Editing a minibinder against a Gilvibacter hotdog domain

The target is the acyl-ACP thioesterase N-terminal hotdog domain-containing protein from Gilvibacter.

Target sequence, possibly one domain of the protein: MKPQVFEFTVTVASEHIDAQNHVNNLVYLEWCLEAAEKHWSRNATNQLLNEYVWFVLKHEIQYKAQAVLGDQLCLKTWVSSNAGVRSERQYEIYNQNSGKLLVQAKTLWCLLRADSKKPTAIPEEICNLFVDE

Starting minibinder, 72 residues: RSRLSSNFRRYLARVRVRPSDDPDDDGYPEYIILLFADKSITVDLMISHLRDFWREEYGDDYDIDISIERLD

In silico complex, binder last:
């Protein structure tokens, strides 16, 4: 069993750029969270989407290099561990042409039941959505 | 899915951790958390879940102060 890697491509546009002509640091995190949402919604059944919601407890993000207007970026994300009610997801963002690593990040997620909003143990069915043979 | 995008709100949470017996100790971190939260999750519930997590991480000898600002 190995983590399923989800890939997400983005082109840097003017709305992503700060006063220093580089991608705003918060934008990288927004892309990470968008990729996580897309990976979940692609793999989950409608029943799972209706029964469960995810809530973020913590981010850790390291900015290793900069991106500029027009750069094409590849974001890779995968679930690295599940324990109880919590799931750790990792992210890497690369410049697609140079292969340079720009960002490494982790998010700690808590699984909630959609009806009660209470933390719930992650079912094996959900864990299995994010692994490959 | 468009439904998932339209059902989410963006928030910025600030989590400040301070020892209960030395509140002037500024050596402890402030955590900044970007939240994508389903519209059905109230701010009070977000605070409750975050407080439970950070209290577990630091234990009972620390005060956990949480503020949440809606971004959209």
């Amino acid at each position: 069993m190995k983590p399923q890697v989800f890939e997400f491509t983005v082109t840097v546009a003017s709305e992503h750029i700060d006063a220093q002509n580089h991608v705003n640091n918060l934008v990288y995190l927004e892309w990470c969270l968008e990729a996580a949402e897309k990976h979940w919604s692609r793999n989950a059944t409608n029943q799972l989407l209706n029964e469960y919601v995810w809530f973020v407890l913590k981010h850790e993000i390291q900015y290793k290099a900069q991106a500029v207007l027009g750069d094409q970026l590849c974001l890779k994300t995968w679930v690295s561990s599940n324990a109880g009610v919590r799931s750790e997801r990792q992210y890497e963002i690369y410049n697609q042409n140079s292969g340079k690593l720009l960002v490494q990040a982790k998010t700690l997620w808590c699984l909630l039941r959609a009806d009660s909003k209470k933390p719930t143990a992650i079912p094996e069915e959900i864990c299995n959505l994010f692994v490959d043979e | 899915r468009s439904r998932l995008s339209s059902n989410f709100r963006r928030y910025l949470a600030r989590v400040r951790v301070r020892p209960s017996d030395d509140p002037d100790d500024d050596g402890y971190p402030e955590y900044i958390i970007l939240l994508f939260a389903d519209k059905s999750i109230t701010v009070d519930l977000m605070i409750s879940h975050l407080r439970d997590f950070w209290r577990e991480e630091y234990g009972d000898d620390y005060d956990i102060d949480i503020s949440i600002e809606r971004l959209d």

Every structure and binding outcome here is computed, not measured.

Does the mutant with R10Y, I41E and E56N compromise binding? Yes, predicted binding falls sharply. In the starting binder, Arg10 and Glu56 form salt bridges with the target's Glu30 and Arg86, respectively, while Ile41 rests against the target's Lys117. The edits remove both bridging charges and make a nonpolar contact acidic. Any of these could hurt, but the mutant cannot be placed reliably on the target, so its contacts are unknown. The starting design remains the parent sequence, on which the next edit is made.

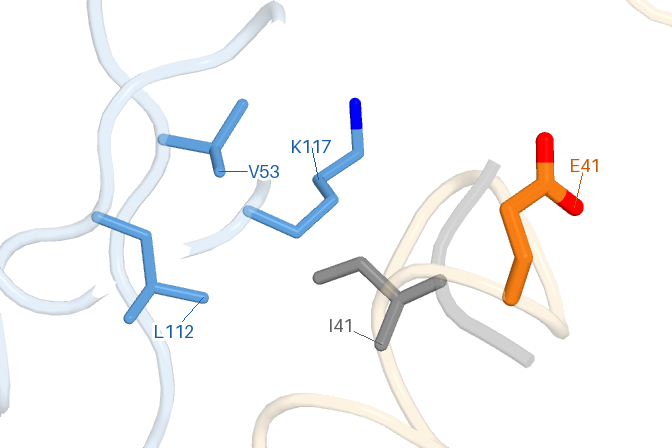
I41E, overlaid on the parent's pose near target Val53, Leu112 and Lys117, with the old side chain gray, the new one orange and target residues blue. Each close-up shows one of several predicted models, with close polar atoms joined by dashes; a bond that most other predictions lack is treated as absent in the text.

Is L35Q bad news for binding? No, good news: predicted binding rises greatly. Leu35, in the binder's second strand, lies against the target's Phe55 and Val56. Glutamine keeps both contacts and adds a hydrogen bond to the Val56 backbone. Elsewhere, binder Ile33 reaches target Val56, and binder Trp54 gains a hydrogen bond to the backbone of target Leu57. Glutamine probably suits this spot because it is long enough to pack while its amide satisfies a polar group on the target strand. L35Q joins the parent sequence.

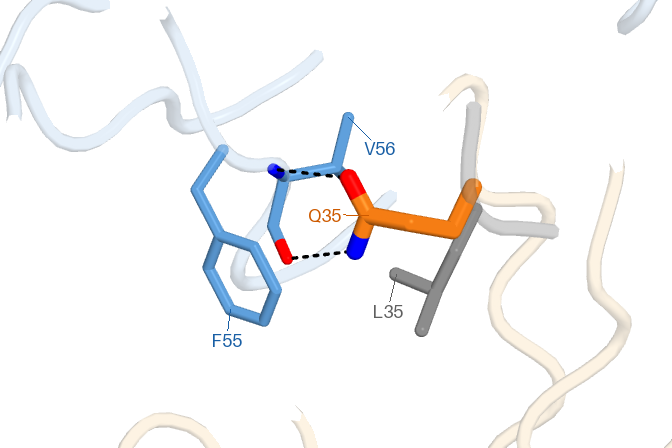
L35Q beside the target's Phe55 and Val56.

Do P19R, I32P and I33V leave binding unchanged? No, predicted binding goes up. Binder position 19, in the first strand, has no lasting target contact before or after, and position 32, in the second, only grazes target His59 either way. The smaller Val33 keeps target Val56 but lets go of His59, which binder Leu34 now packs against. Binder Phe8 and Asp38 lose their contacts with target Glu37 and Val53. The strand may sit more comfortably, but the contacts offer no clear explanation and no single edit can take credit. All three are carried forward.

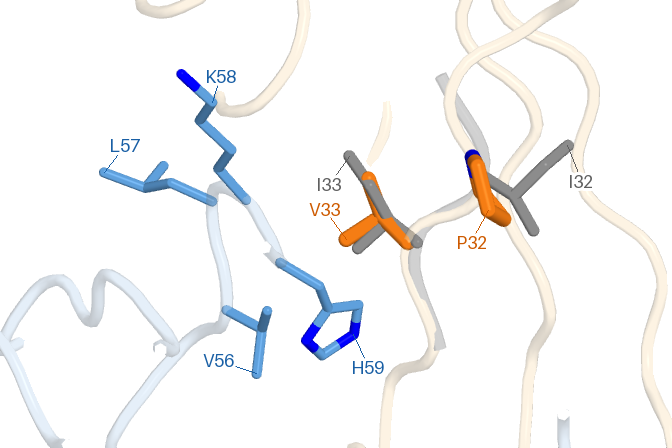
I33V and I32P alongside target Val56, Leu57, Lys58 and His59.

Is the I41K mutant a gain or a loss for binding? A predicted loss. Ile41, in a binder loop, leans on target Lys117, whereas lysine leaves that partner and merely brushes target Val53 and Trp54. Binder Arg10 picks up some packing against target Glu30. The likely cost is the lost nonpolar contact with the hydrocarbon stem of Lys117, perhaps compounded by repulsion between like charges. Ile41 stays.

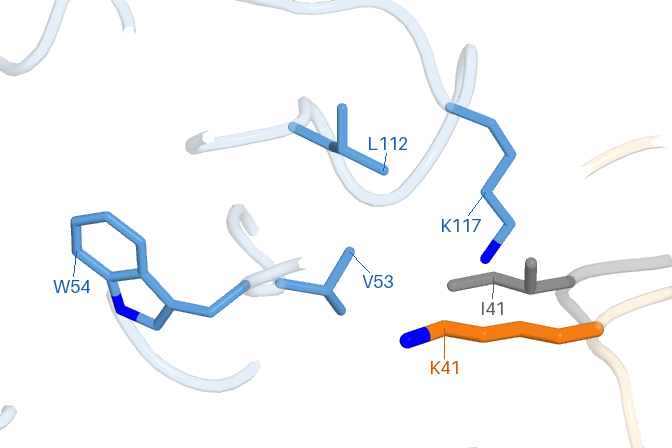
I41K with target Val53, Trp54, Leu112 and Lys117.

Is the mutant with R3Y, F36Y and L50A an improvement or a regression over the parent sequence? A regression in predicted binding. Leu50, in the binder's helix, covers target Phe55 and Leu57; alanine hardly reaches Phe55, and binder Trp54 loses its bond to Leu57. On the second strand, Tyr36 keeps phenylalanine's contact with target Leu33 but not Glu30. Loop position 3 trades a faint touch on target Lys38 for packing against Ser41. A hydrophobic gap at position 50 is a plausible cause, though it is not isolated. The edits are dropped.

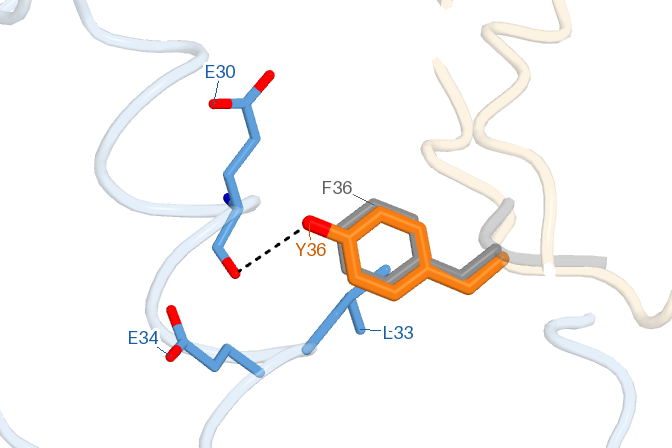
F36Y near target Glu30, Leu33 and Glu34.

Would the binder bind better or worse after R3N, P32I and Q35M? Far worse, by prediction. Met35 still meets target Phe55 but loses glutamine's packing and hydrogen bond with Val56. Asn3 gives up a glancing contact with target Lys38, and Ile32 skims target His59 as proline does. Binder Leu34 no longer packs against His59, and binder Trp54 loses its hydrogen bond. A new salt bridge from binder Glu57 to target Arg86 does not compensate. The missing amide at position 35 is a reasonable suspect, and the parent sequence stands.

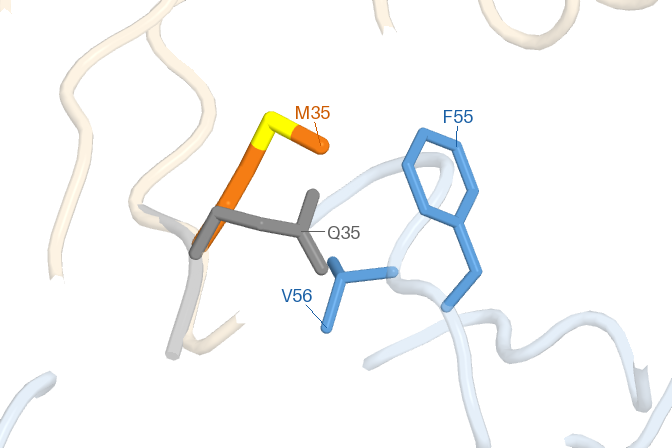
Q35M beside target Phe55 and Val56.

Do R1I, Q35A and F36I compromise binding? Yes, modelled binding is badly compromised. Ala35 has no side-chain group to bond with target Val56 and only brushes target Leu33 and Phe55. Ile36 keeps Leu33 but exchanges target Glu30 for Glu37. At the binder's tip, Ile1 settles against Glu30, where arginine only grazes target Glu34. Shrinking two neighboring strand residues probably weakens the center of the interface. None of the edits is kept.

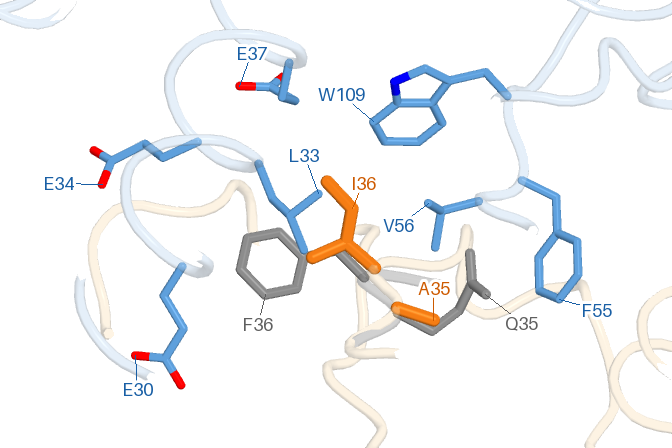
F36I and Q35A among target residues including Glu30, Leu33, Glu37, Phe55 and Val56.

Does H49L spell trouble for binding? No, the prediction is neutral. His49, in the binder's helix, nestles against target Phe55, Leu112 and Pro119 and hydrogen-bonds to the Lys117 backbone. Leucine loses the bond but preserves the packing, and binder Asp38 regains contact with target Val53. Covering this nonpolar patch seems to matter more than the hydrogen bond. With no clear gain, His49 stays.

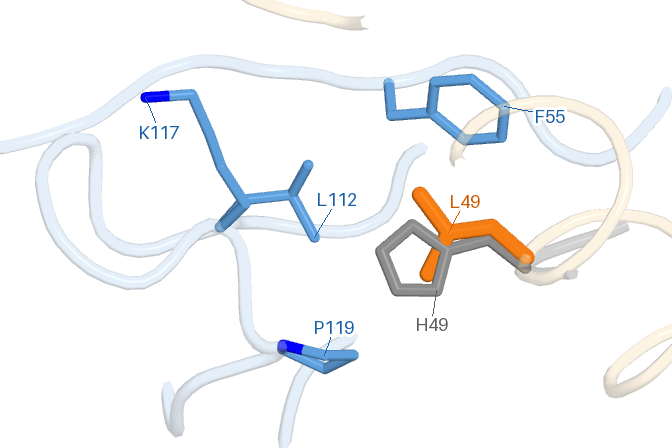
H49L with target Phe55, Leu112, Lys117 and Pro119.

Does R3N alone leave binding unchanged? Yes, predicted binding is essentially unchanged. Binder Arg3 scarcely reaches target Lys38, and asparagine finds no steady partner, while binder Asp38 again meets target Val53. This suggests that the earlier loss with R3N, P32I and Q35M comes mainly from one or both of the other edits. The parent sequence keeps Arg3.

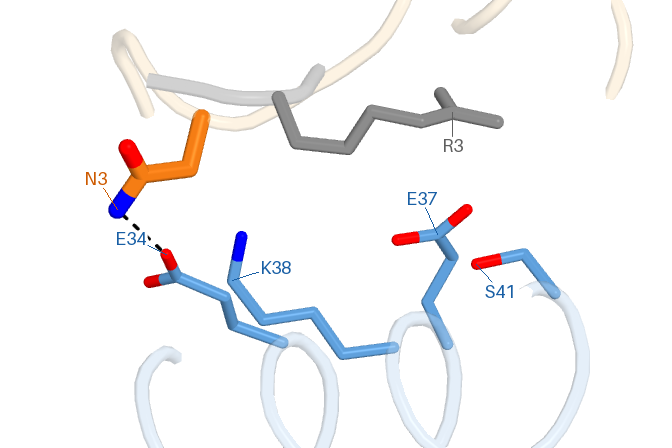
R3N near target Glu34, Glu37, Lys38 and Ser41.

Is the mutant with L34Y, Q35W and F53W a gain or a loss? A large predicted loss. Binder Leu34 fits against target Leu26, Leu29, Glu30, Leu33 and His59. Tyrosine keeps the backbone hydrogen bond to His59 but packs only against Leu26 and Leu29. Trp35 still bonds to target Val56, though it leaves Phe55 for Leu57 and Lys58, and Trp53 in the helix loses phenylalanine's contact with Lys58. The whole binder shifts, with its Val33 losing Val56 and its Trp54 losing the Leu57 bond. Three larger side chains may be more than this surface can accommodate, and all are discarded.

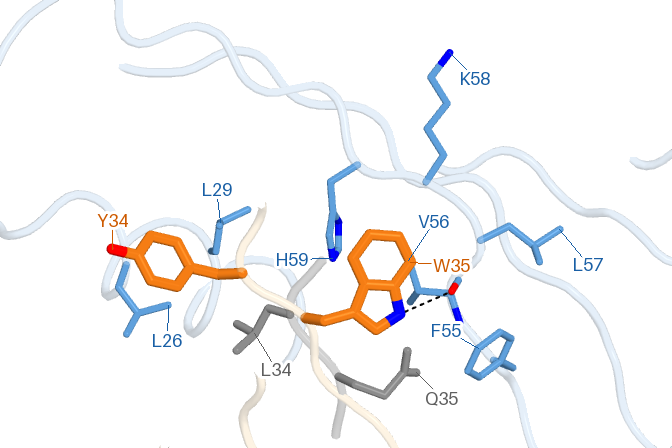
L34Y and Q35W with target Leu26, Leu29 and Phe55 through His59.

Against the parent sequence, is the combination of P32A, I41A and F53Y an improvement or a regression? A steep computed regression. Ala41 loses isoleucine's hold on target Lys117. Tyr53 keeps target Leu57, Arg86 and Leu108 but loses Lys58, while Ala32, like proline, only skims target His59. Binder Leu34's packing against His59 and binder Trp54's hydrogen bond also disappear. Lost loop packing, an awkward hydroxyl or a more flexible backbone could each contribute. The parent sequence is retained.

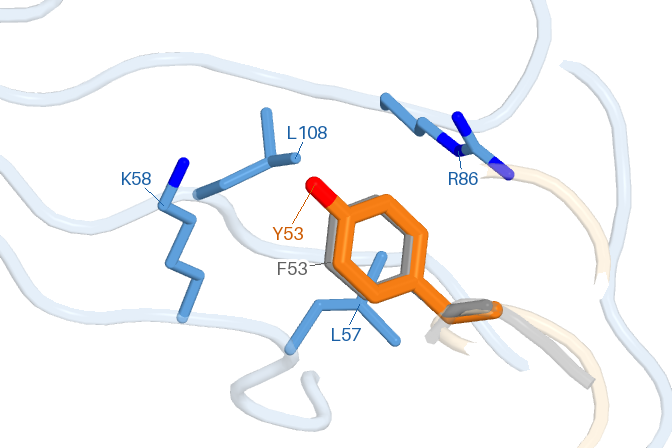
F53Y among target Leu57, Lys58, Arg86 and Leu108.

Would binding be better or worse after S20N? Neither, it is expected to be similar. This binder loop position makes no sustained target contact as serine or asparagine, so swapping small polar residues probably changes little. The edit is not adopted.

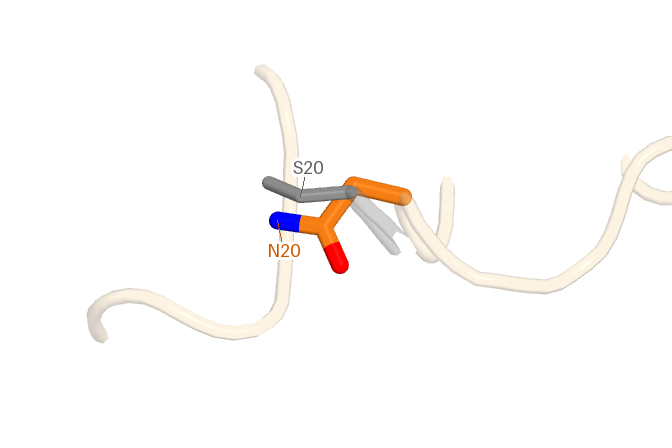
S20N, with no target residue close enough to draw.

Does I41V compromise binding? No, predicted binding is intact. Valine is one carbon smaller than isoleucine but still branched and nonpolar, and it still rests on target Lys117. Set beside the lysine mutant, this supports the idea that the binder loop benefits from hydrophobic packing here. Ile41 remains.

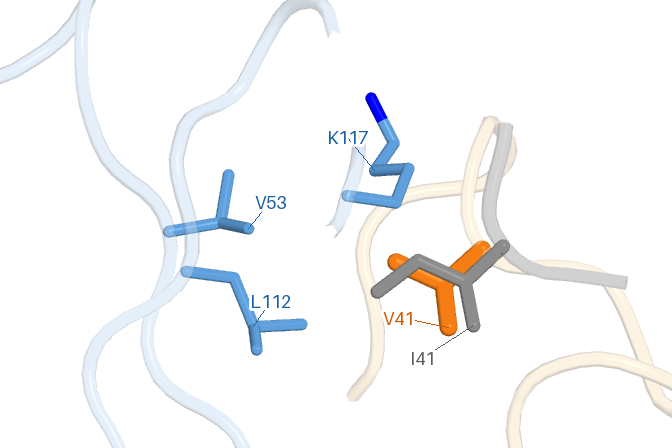
I41V near target Val53, Leu112 and Lys117.

Is S48E bad news for binding? No, the computed effect is about neutral. Although it adjoins His49 in the binder's helix, position 48 has no stable target contact with either side chain. The added negative charge presumably sits in solvent. The parent sequence keeps serine.

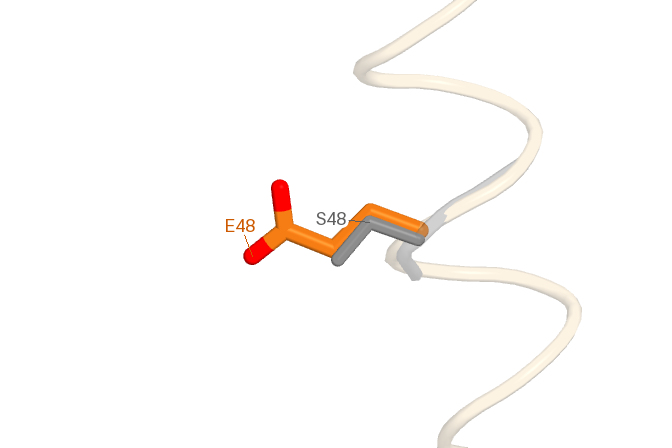
S48E, with no target residue within drawing range.

Do R3F, L34E and F53L leave binding unchanged? No, predicted binding drops drastically. No reliable bound arrangement emerges, so only the parent's contacts offer clues. Glu34 would put a charge against the target's Leu26, Leu29 and Leu33, a costly place to shed water. Leu53 removes the ring that spans target Leu57, Lys58, Arg86 and Leu108. Both look likelier causes than replacing Arg3, which only grazes target Lys38. The mutant is set aside.

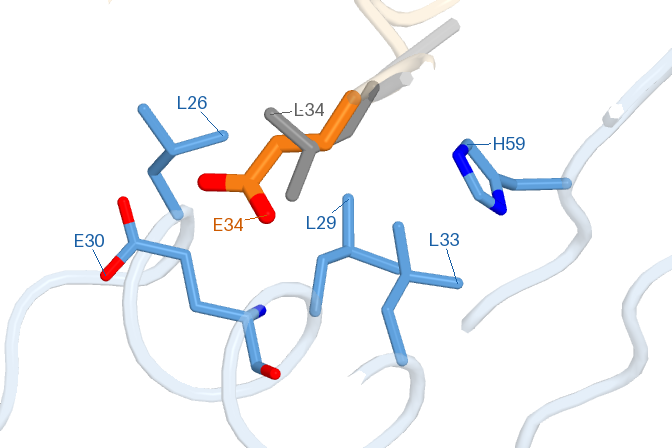
L34E, overlaid on the parent's pose, with target Leu26, Leu29, Glu30, Leu33 and His59.

Is the L71I mutant a gain or a loss? Seemingly neither; the prediction is a wash. Leu71, in a loop at the binder's end, lightly touches target Leu26, and isoleucine brushes Glu30 as well. Target Glu34 gains a salt bridge with binder Arg10 and packing from binder Phe36, with no evident benefit. The edit is not kept.

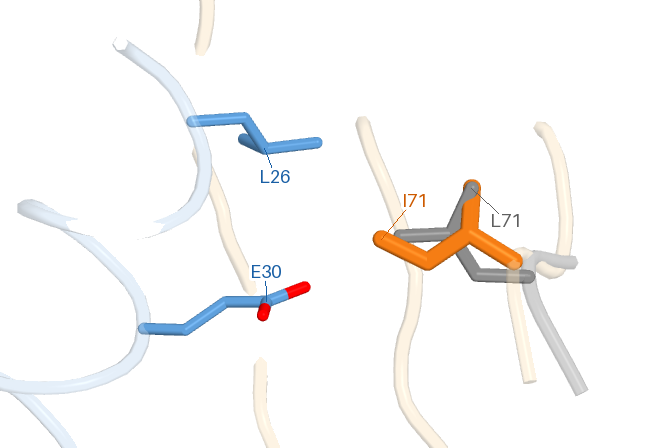
L71I near target Leu26 and Glu30.

The best design carries P19R, I32P, I33V and L35Q. It is predicted to bind far better than the start, with a confidently modelled interface.

Final sequence: RSRLSSNFRRYLARVRVRRSDDPDDDGYPEYPVLQFADKSITVDLMISHLRDFWREEYGDDYDIDISIERLD

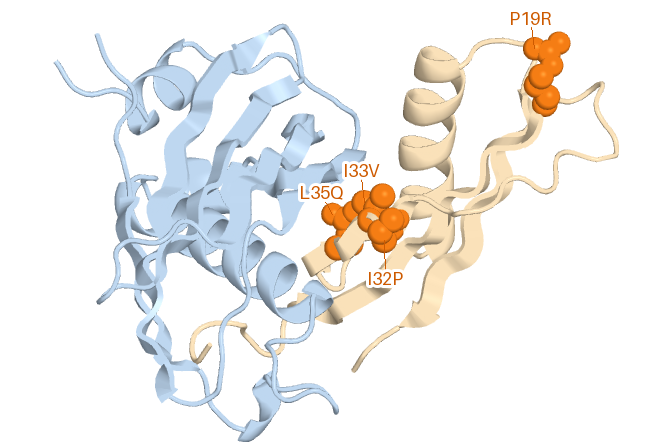
The final complex, with the target pale blue, the binder pale orange and side chains that differ from the start as orange spheres.

For this target, the predictions favor a binder strand that combines close packing with hydrogen bonds to the target backbone. Leu34 covers the target's leucine-rich helix and bonds to His59, flanked by nonpolar Val33 and Phe36. Gln35, the only edit to improve the prediction on its own, packs against target Phe55 and Val56 while offering an amide to the backbone.

In the binder's helix, the favored design uses large hydrophobic side chains, Met46, Leu50, Phe53 and Trp54, over target Phe55, Leu57 and Lys58, with Trp54 also bonding to the Leu57 backbone. Binder position 49 accepts histidine or leucine, and loop position 41 isoleucine or valine. Binder Arg10 and Glu56 complement target Glu30 and Arg86, though neither is tested alone. The predictions argue against lysine at position 41 and, less certainly because the edits come in groups, against charge at 34, losing the amide at 35, alanine at 41 or 50, and extra bulk at 34, 35 and 53.